# Fitting a two-helix minibinder to GrdX

GrdX is a protein from Synergistales bacteria, and the sequence used here may represent just one of its domains. The site combines a helical surface, bearing both hydrophobic and charged side chains, with neighbouring loops.

Target sequence: MSSSYYLISNNPRIRTLPRCIYVEGSILDVLVAARDKVHVGYKILSHPLSGNIAPSMRIFMTIILAQSPCEGHFTDIESLNVIESTLEFCKDQSLSSIKLDQKVLEDMQYLDEQLIMPVLCRYGIVSKQEVCLIDRGK

Starting binder, 65 residues: GDDFDEALFKQFEKLIEVARRIFKSFLDDAFLDGDGSSDDFEEAEEWFENVATEFFRHFYELMQQ

Predicted starting complex, target first:
Amino acid sequence: MSSSYYLISNNPRIRTLPRCIYVEGSILDVLVAARDKVHVGYKILSHPLSGNIAPSMRIFMTIILAQSPCEGHFTDIESLNVIESTLEFCKDQSLSSIKLDQKVLEDMQYLDEQLIMPVLCRYGIVSKQEVCLIDRGK
Amino acid sequence: GDDFDEALFKQFEKLIEVARRIFKSFLDDAFLDGDGSSDDFEEAEEWFENVATEFFRHFYELMQQ
Repeated sequence: MSSSYYLISNNPRIRTLPRCIYVEGSILDVLVAARDKVHVGYKILSHPLSGNIAPSMRIFMTIILAQSPCEGHFTDIESLNVIESTLEFCKDQSLSSIKLDQKVLEDMQYLDEQLIMPVLCRYGIVSKQEVCLIDRGK
Repeated sequence: GDDFDEALFKQFEKLIEVARRIFKSFLDDAFLDGDGSSDDFEEAEEWFENVATEFFRHFYELMQQ
């Protein structure tokens, strides 16, 4: 195994995946937790705002981080720049605080999970069969 | 194989249906916001289009292997 990974997410549907650091909070809390990992030698594998979804409508976020054996002991500057700019952008945006029906909230959790699953497959974290819409608990 | 492609097609249809439910919820909130809600409708429509495009791209990539 040439590297290890972490998932950092505030989405309860992601919580059950291996190596997931679950964050109870907003996407800002997820970004802060990811920044901590970047400072100890991890790099992000995908942009936190992938899919062109505005922060005002994004309630759940999952960030994939990896530590390559070939990485130095210093912080990955590219990852840090992405995290810090995303934090600044999200703080400048008014996050939607509408009252969400529980069923809508669950739909958003499911949708967020399905957006990240193909990315996880690309990095070998889940199989192609797990990307399909068969709801399988671990 | 054909079974895998069929499963992906069903997955895409289900994801679009879920996105439509969320989209309708956004539209309901924009309707309750009153007269000056044109930006809310446009934002919700853009959200839906972006989500559908992202799913289609992933579906297409998985079929190309």

The binder's first helix lies along target Val104, Asp107, Tyr110 and Gln114. Its second runs from the loop holding target Ile53 and Met57 toward Arg122. All structures and shifts in binding here are computed, not measured.

A script picks the binder changes, applying them to the best design so far, the incumbent. They carry forward only if the new design is predicted to bind better.

## Along helix 2

Binder Lys10 has no steady partner, Val51 rests on target Ile53 and Leu111, and Glu61 forms a salt bridge with target Arg122. Is binding preserved with K10S+V51A+E61W?

Result: No, it's predicted to be reduced. Ala51 keeps only Leu111, and Trp61 lies against Arg122 without pairing charges. Thinner packing or the lost bridge could be responsible, but the changes aren't separated.

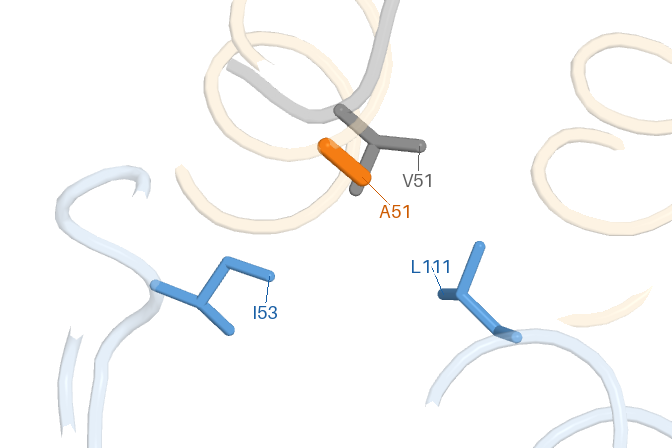
V51A beside target Ile53 and Leu111, with the old side chain gray, the new one orange and target residues blue. The close-ups each come from a single predicted structure, whose polar contacts are dashed; only those that persist from model to model count as bonds in the text.

K10R+A44S+E54P alters Lys10 again, along with Ala44, which grazes target Met57, and Glu54, which sits against target Gly51 and Leu115. Is this design better or worse than the incumbent?

Result: Far worse, by prediction, and no reliable bound structure emerges. Proline is a natural suspect because it interrupts a helix's backbone hydrogen bonds, though it isn't tested alone.

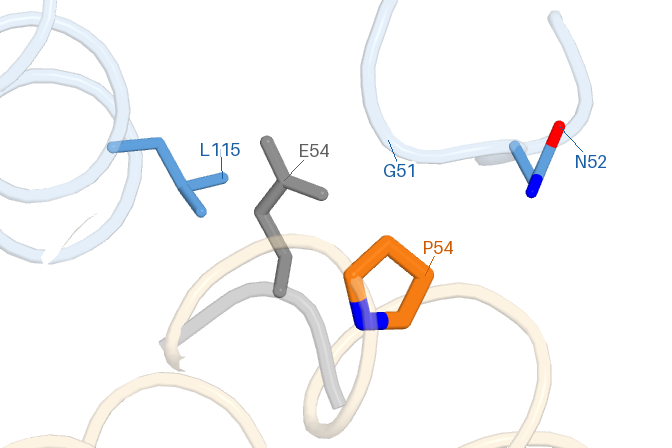
E54P, laid onto the earlier design's pose, near target Gly51, Asn52 and Leu115.

Binder Asn50 leans on target Asn52 and hydrogen bonds to its backbone. How would binding shift with N50A?

Result: It would probably not shift. Ala50 gives up the bond and meets target Ile53 instead. Either the bond is worth little or the new hydrophobic contact compensates.

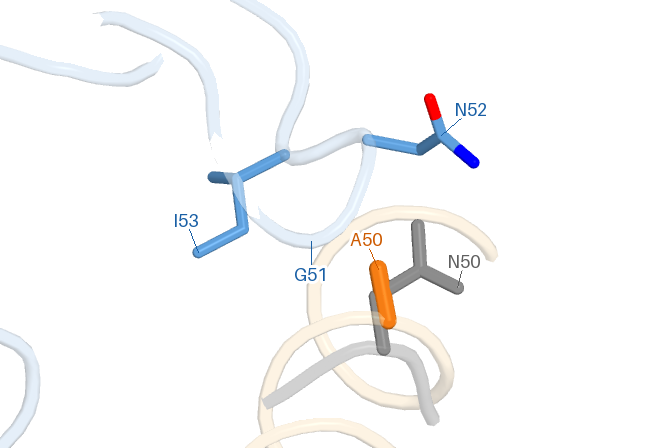
N50A beside target Gly51, Asn52 and Ile53.

## Around the rim

Binder Asp29 only brushes target Ile98. Which direction does affinity move with D29F?

Result: Nowhere; predicted affinity stays put. Phe29 settles against Ile98, while binder Gln65 loses target Lys128. An added hydrophobic contact isn't automatically a net gain.

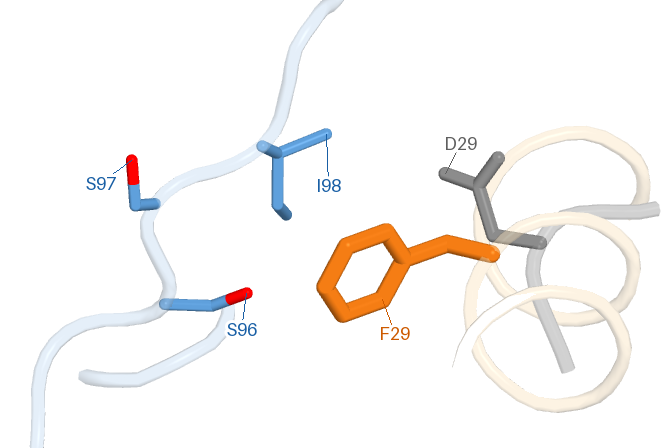
D29F beside target Ser96, Ser97 and Ile98.

Binder Glu43 hydrogen bonds to target Ser56 and rests on Met57. Should we worry that E43R might wreck binding?

Result: No, the prediction leaves binding about where it was. Arg43 only skims both partners, and binder Gln65 again leaves target Lys128. Glutamate's contacts here appear dispensable.

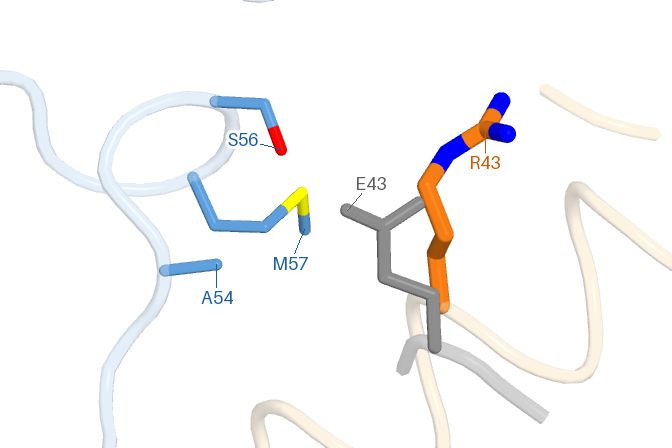
E43R near target Ala54, Ser56 and Met57.

Binder Leu62 has only glancing contact with target Lys128 and Val131. Does binding survive L62R intact?

Result: No, it's expected to weaken. Arg62 hardly engages the target, and the losses appear elsewhere: binder Phe4 leaves target Lys128, Gln11 trades target Cys132 for Ile134, and Glu61 loses its salt bridge. Replacing leucine with a charged residue may unsettle this end of the helix pair.

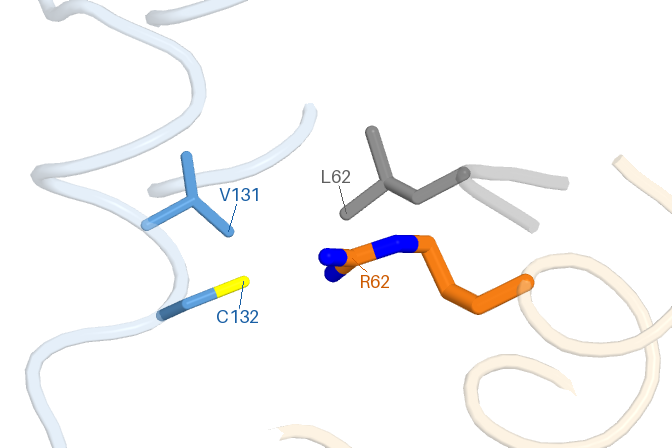
L62R near target Val131 and Cys132.

## Helix 1 and the target's helical face

Binder Val18 nestles against target Asp107 and Tyr110. Does V18L leave binding better or worse?

Result: Worse, in the model. Leu18 keeps both partners and adds target Leu111, but binder Lys14 loses Tyr110. The longer side chain may disturb an already snug fit.

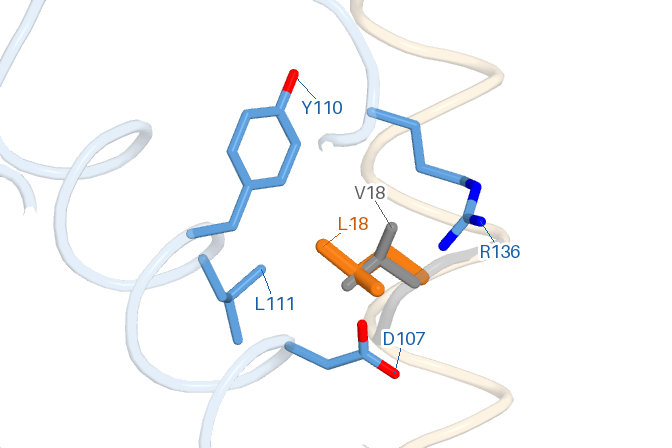
V18L among target Asp107, Tyr110, Leu111 and Arg136.

Binder Arg21 forms a salt bridge with target Asp107. What would R21H do to binding?

Result: It would likely weaken it. His21 hydrogen bonds to Asp107 and touches target Val104. Histidine is shorter and mostly uncharged at neutral pH, so it is probably a poorer match for aspartate.

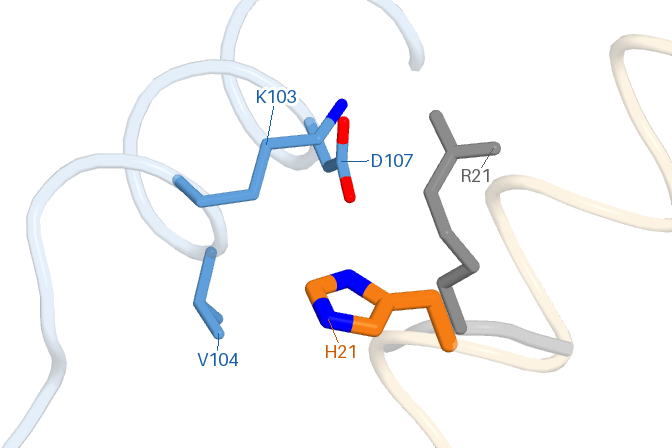
R21H beside target Lys103, Val104 and Asp107.

Binder Phe26 covers target Met57 and Met108, Glu54 meets target Gly51 and Leu115, and Glu61 pairs with target Arg122. Which way does affinity go with F26L+E54D+E61D?

Result: Downward, by prediction. Leu26 keeps both methionines, but Asp54 loses Leu115 and Asp61 has no steady partner. Binder Asn50 also drops its hydrogen bond. The shorter acids may lack reach, although no change is isolated.

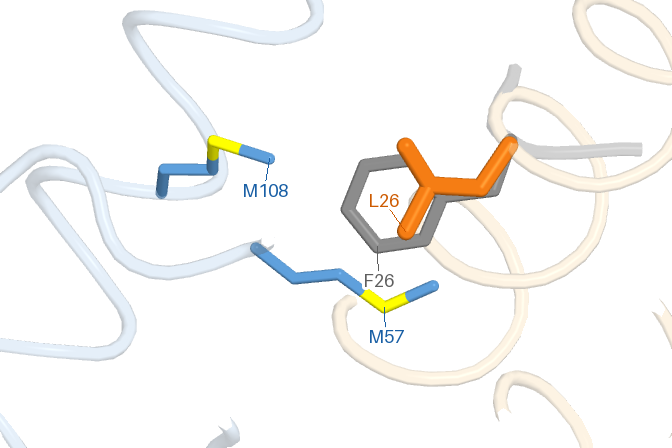
F26L against target Met57 and Met108.

Back at binder Val18, which sits on target Asp107 and Tyr110, is V18Y cause for concern?

Result: Yes, binding is predicted to worsen. Tyr18 keeps Tyr110 and reaches target Arg136 but leaves Asp107, while binder Val51 loses target Leu111. Together with leucine's result, this suggests the position suits a compact side chain.

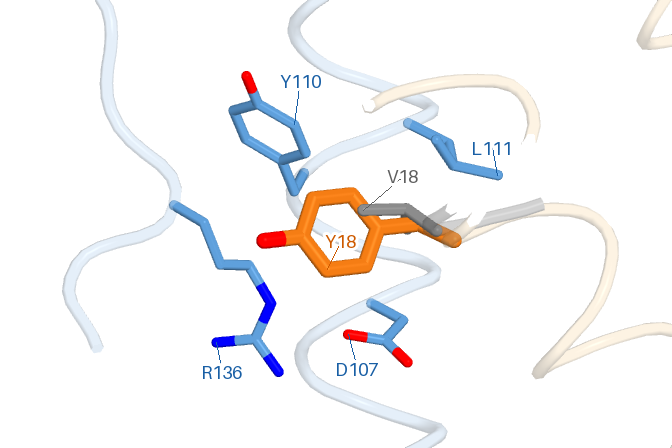
V18Y among target Asp107, Tyr110, Leu111 and Arg136.

Binder Ile22 fits against target Asp107, Met108 and Leu111. Is binding maintained with I22T?

Result: No, modelled binding falls. Thr22 only grazes those residues, and Leu111 gains binder Val18 as a partner while losing Val51. Smaller and more polar, threonine probably leaves this largely hydrophobic spot underfilled.

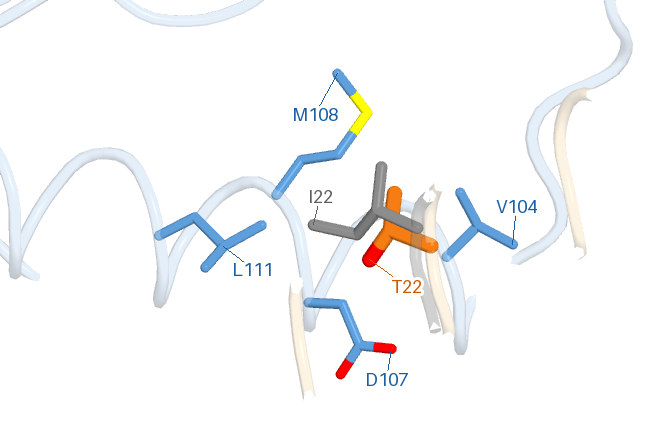
I22T facing target Val104, Asp107, Met108 and Leu111.

Binder Leu15 lies on target Tyr110 and Gln114. Does L15Q do better or worse than the incumbent?

Result: Better, by prediction, so it becomes the incumbent. Gln15 gives up Tyr110 but stays against Gln114 and now hydrogen bonds to it. That amide seems to prefer a polar partner, which leucine cannot be.

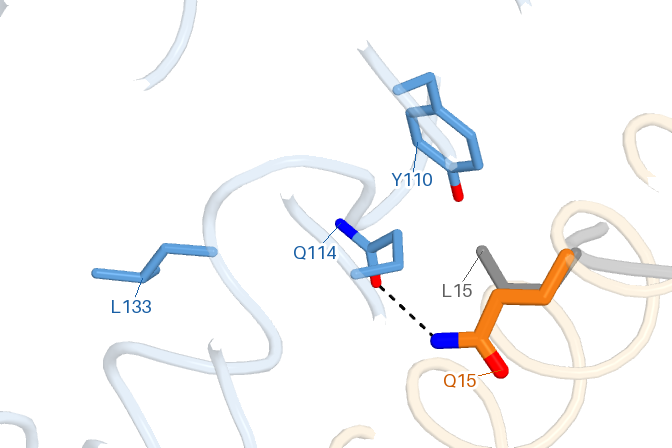
L15Q beside target Tyr110, Gln114 and Leu133.

## The methionine patch and its surroundings

Binder Ala19 skims target Leu111, Phe26 covers target Met57 and Met108, and Glu43 contacts target Ser56 and Met57. How would binding respond to A19D+F26A+E43D?

Result: It would likely weaken drastically, and the model finds no convincing way to place the binder. A charge beside Leu111 and a gap over the methionines are both plausible causes that this design cannot tell apart.

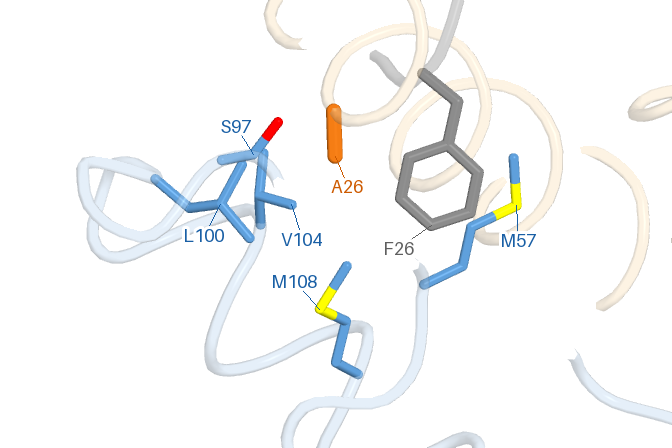
F26A, laid onto the earlier design's pose, near target Met57, Leu100, Val104 and Met108.

Binder Phe4 rests on target Lys128 and Cys132, Asn50 bonds to target Asn52's backbone, and His58 meets target Pro118. Where does affinity head with F4E+N50Y+H58W?

Result: Nowhere much, in the prediction. Trp58 spreads across target Pro118, Cys121 and Val131, and Tyr50 meets target Gly51. However, Glu4 hardly touches Cys132, and binder Gln11 loses its bond to target Gln114. Gains and losses may cancel.

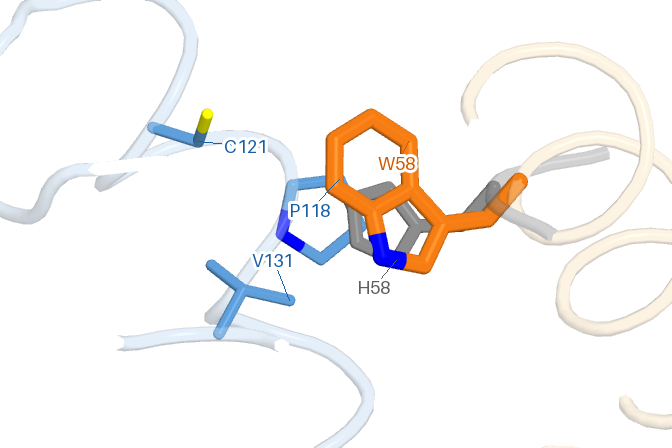
H58W beside target Pro118, Cys121 and Val131.

Binder Phe26 sits on target Met57 and Met108, Asp29 now brushes target Ser97, and Asp40 has no steady partner. Should F26L+D29A+D40F make us nervous?

Result: No, it should enhance predicted binding, and all three changes join L15Q in the incumbent. Phe40 contacts target Met57, Leu95 and Ile98, Leu26 meets target Leu100 and Met108, and Ala29 stays peripheral. Wider coverage of this hydrophobic patch is a plausible explanation, but the credit belongs to the set.

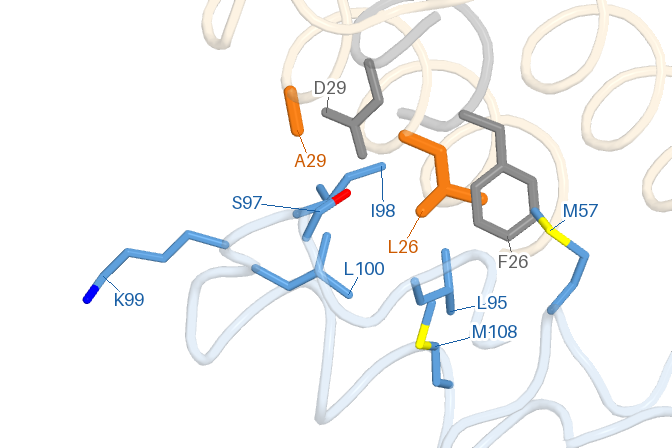
F26L and D29A near target Met57, Leu95, Ile98, Leu100 and Met108.

Binder Ile22 still contacts target Asp107, Met108 and Leu111. Is binding preserved with I22L?

Result: No, it's computed to drop. Leu22 swaps Asp107 for target Ile53. Several neighbours gain contacts, but binder Ser25 loses target Val104 and Phe40 loses target Leu95. Leucine and isoleucine are the same size, so shape appears to matter here as well as hydrophobic bulk.

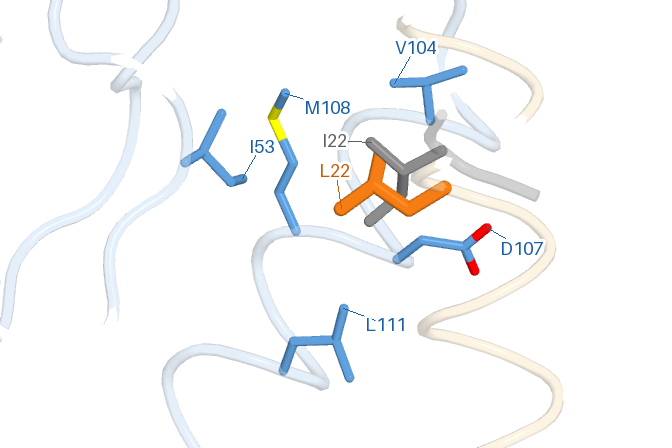
I22L among target Ile53, Val104, Asp107, Met108 and Leu111.

## From the target's tail to Leu111 and Leu115

Binder Ala7 lightly touches target Cys132 and Ile134. Is A7R better or worse than the incumbent?

Result: Neither; predicted binding looks about equal. Arg7 merely brushes Cys132, so its extra length probably extends into solvent.

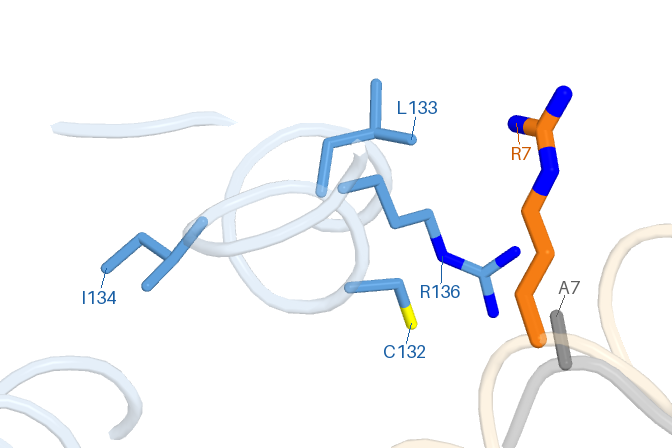
A7R near target Cys132, Leu133, Ile134 and Arg136.

Binder Gln15 bonds to target Gln114, Val18 now touches target Asp107, Tyr110 and Leu111, and Ala29 grazes target Ile98 and Lys99. How would binding shift with Q15Y+V18Y+A29V?

Result: It would likely weaken sharply. Both tyrosines find extra contacts, but position 15 loses its hydrogen bond and binder Phe55 loses target Leu111 and Leu115. Crowding by the two rings may be to blame, consistent with V18Y's showing on its own.

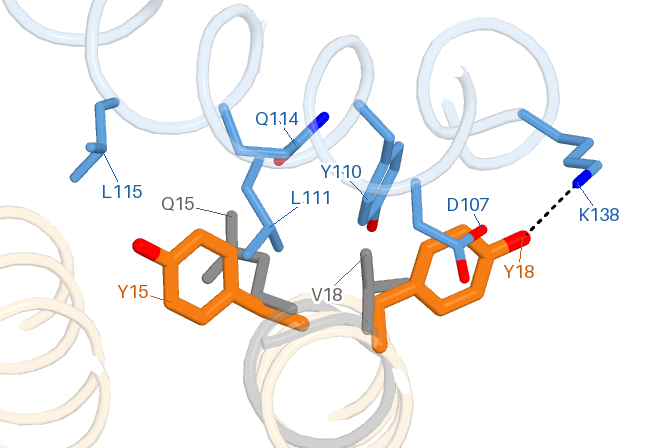
V18Y and Q15Y near target Asp107, Tyr110, Leu111, Gln114, Leu115 and Lys138.

Binder Val51 sits on target Ile53 and Leu111, Phe55 covers target Leu111, Gln114 and Leu115, and Leu62 skims target Val131. Which direction does affinity take with V51R+F55M+L62E?

Result: Steeply downward, by prediction. Arg51 touches Ile53 and Leu115 but brings its positive charge close to target Arg58. Met55 only brushes the leucines, and Glu62 meets target Cys132. Repulsion and weaker hydrophobic packing could both contribute.

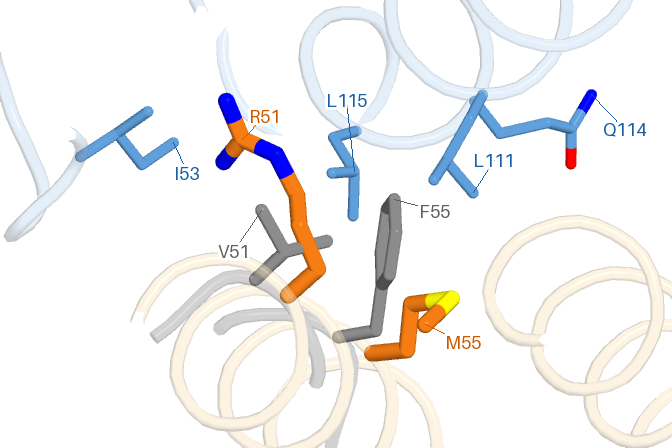
V51R and F55M beside target Ile53, Leu111, Gln114 and Leu115.

## What GrdX wants from a binder

The best design carries L15Q+F26L+D29A+D40F. It is predicted to bind far better than the starting design, with a confidently modelled interface.

Final sequence: GDDFDEALFKQFEKQIEVARRIFKSLLDAAFLDGDGSSDFFEEAEEWFENVATEFFRHFYELMQQ

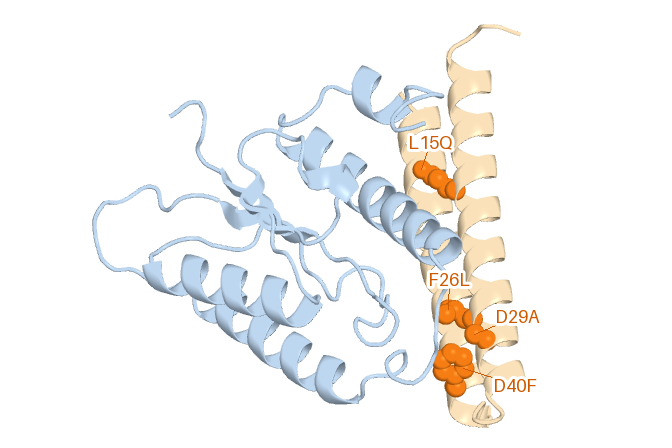
The final complex, with the target pale blue, the binder pale orange and side chains that differ from the start as orange spheres.

The predictions favor a closely fitted hydrophobic centre around target Leu111, supplied by binder Val18, Ile22, Trp47, Val51 and Phe55. Position 18 prefers compact valine to leucine or tyrosine, and position 22 prefers isoleucine to threonine or leucine. The evidence for Val51 and Phe55 comes from combined changes, and Trp47 is never varied.

Beside that centre, they favor matched polar partners: a positive Arg21 for target Asp107, and a hydrogen-bonding Gln15 for target Gln114. Binder Leu26, Ala29 and Phe40 are favored as a group, with the leucine and phenylalanine covering the patch of target Met57, Leu95, Ile98, Leu100 and Met108.

Binder positions 7, 29, 43 and 50 tolerate the single changes tried, but Leu62 is best kept despite its faint contact. The predictions discourage extra bulk at 18 and, less conclusively, proline within helix 2 or charges against the hydrophobic centre. Throughout, they favor side chains that suit their partners without displacing their neighbours.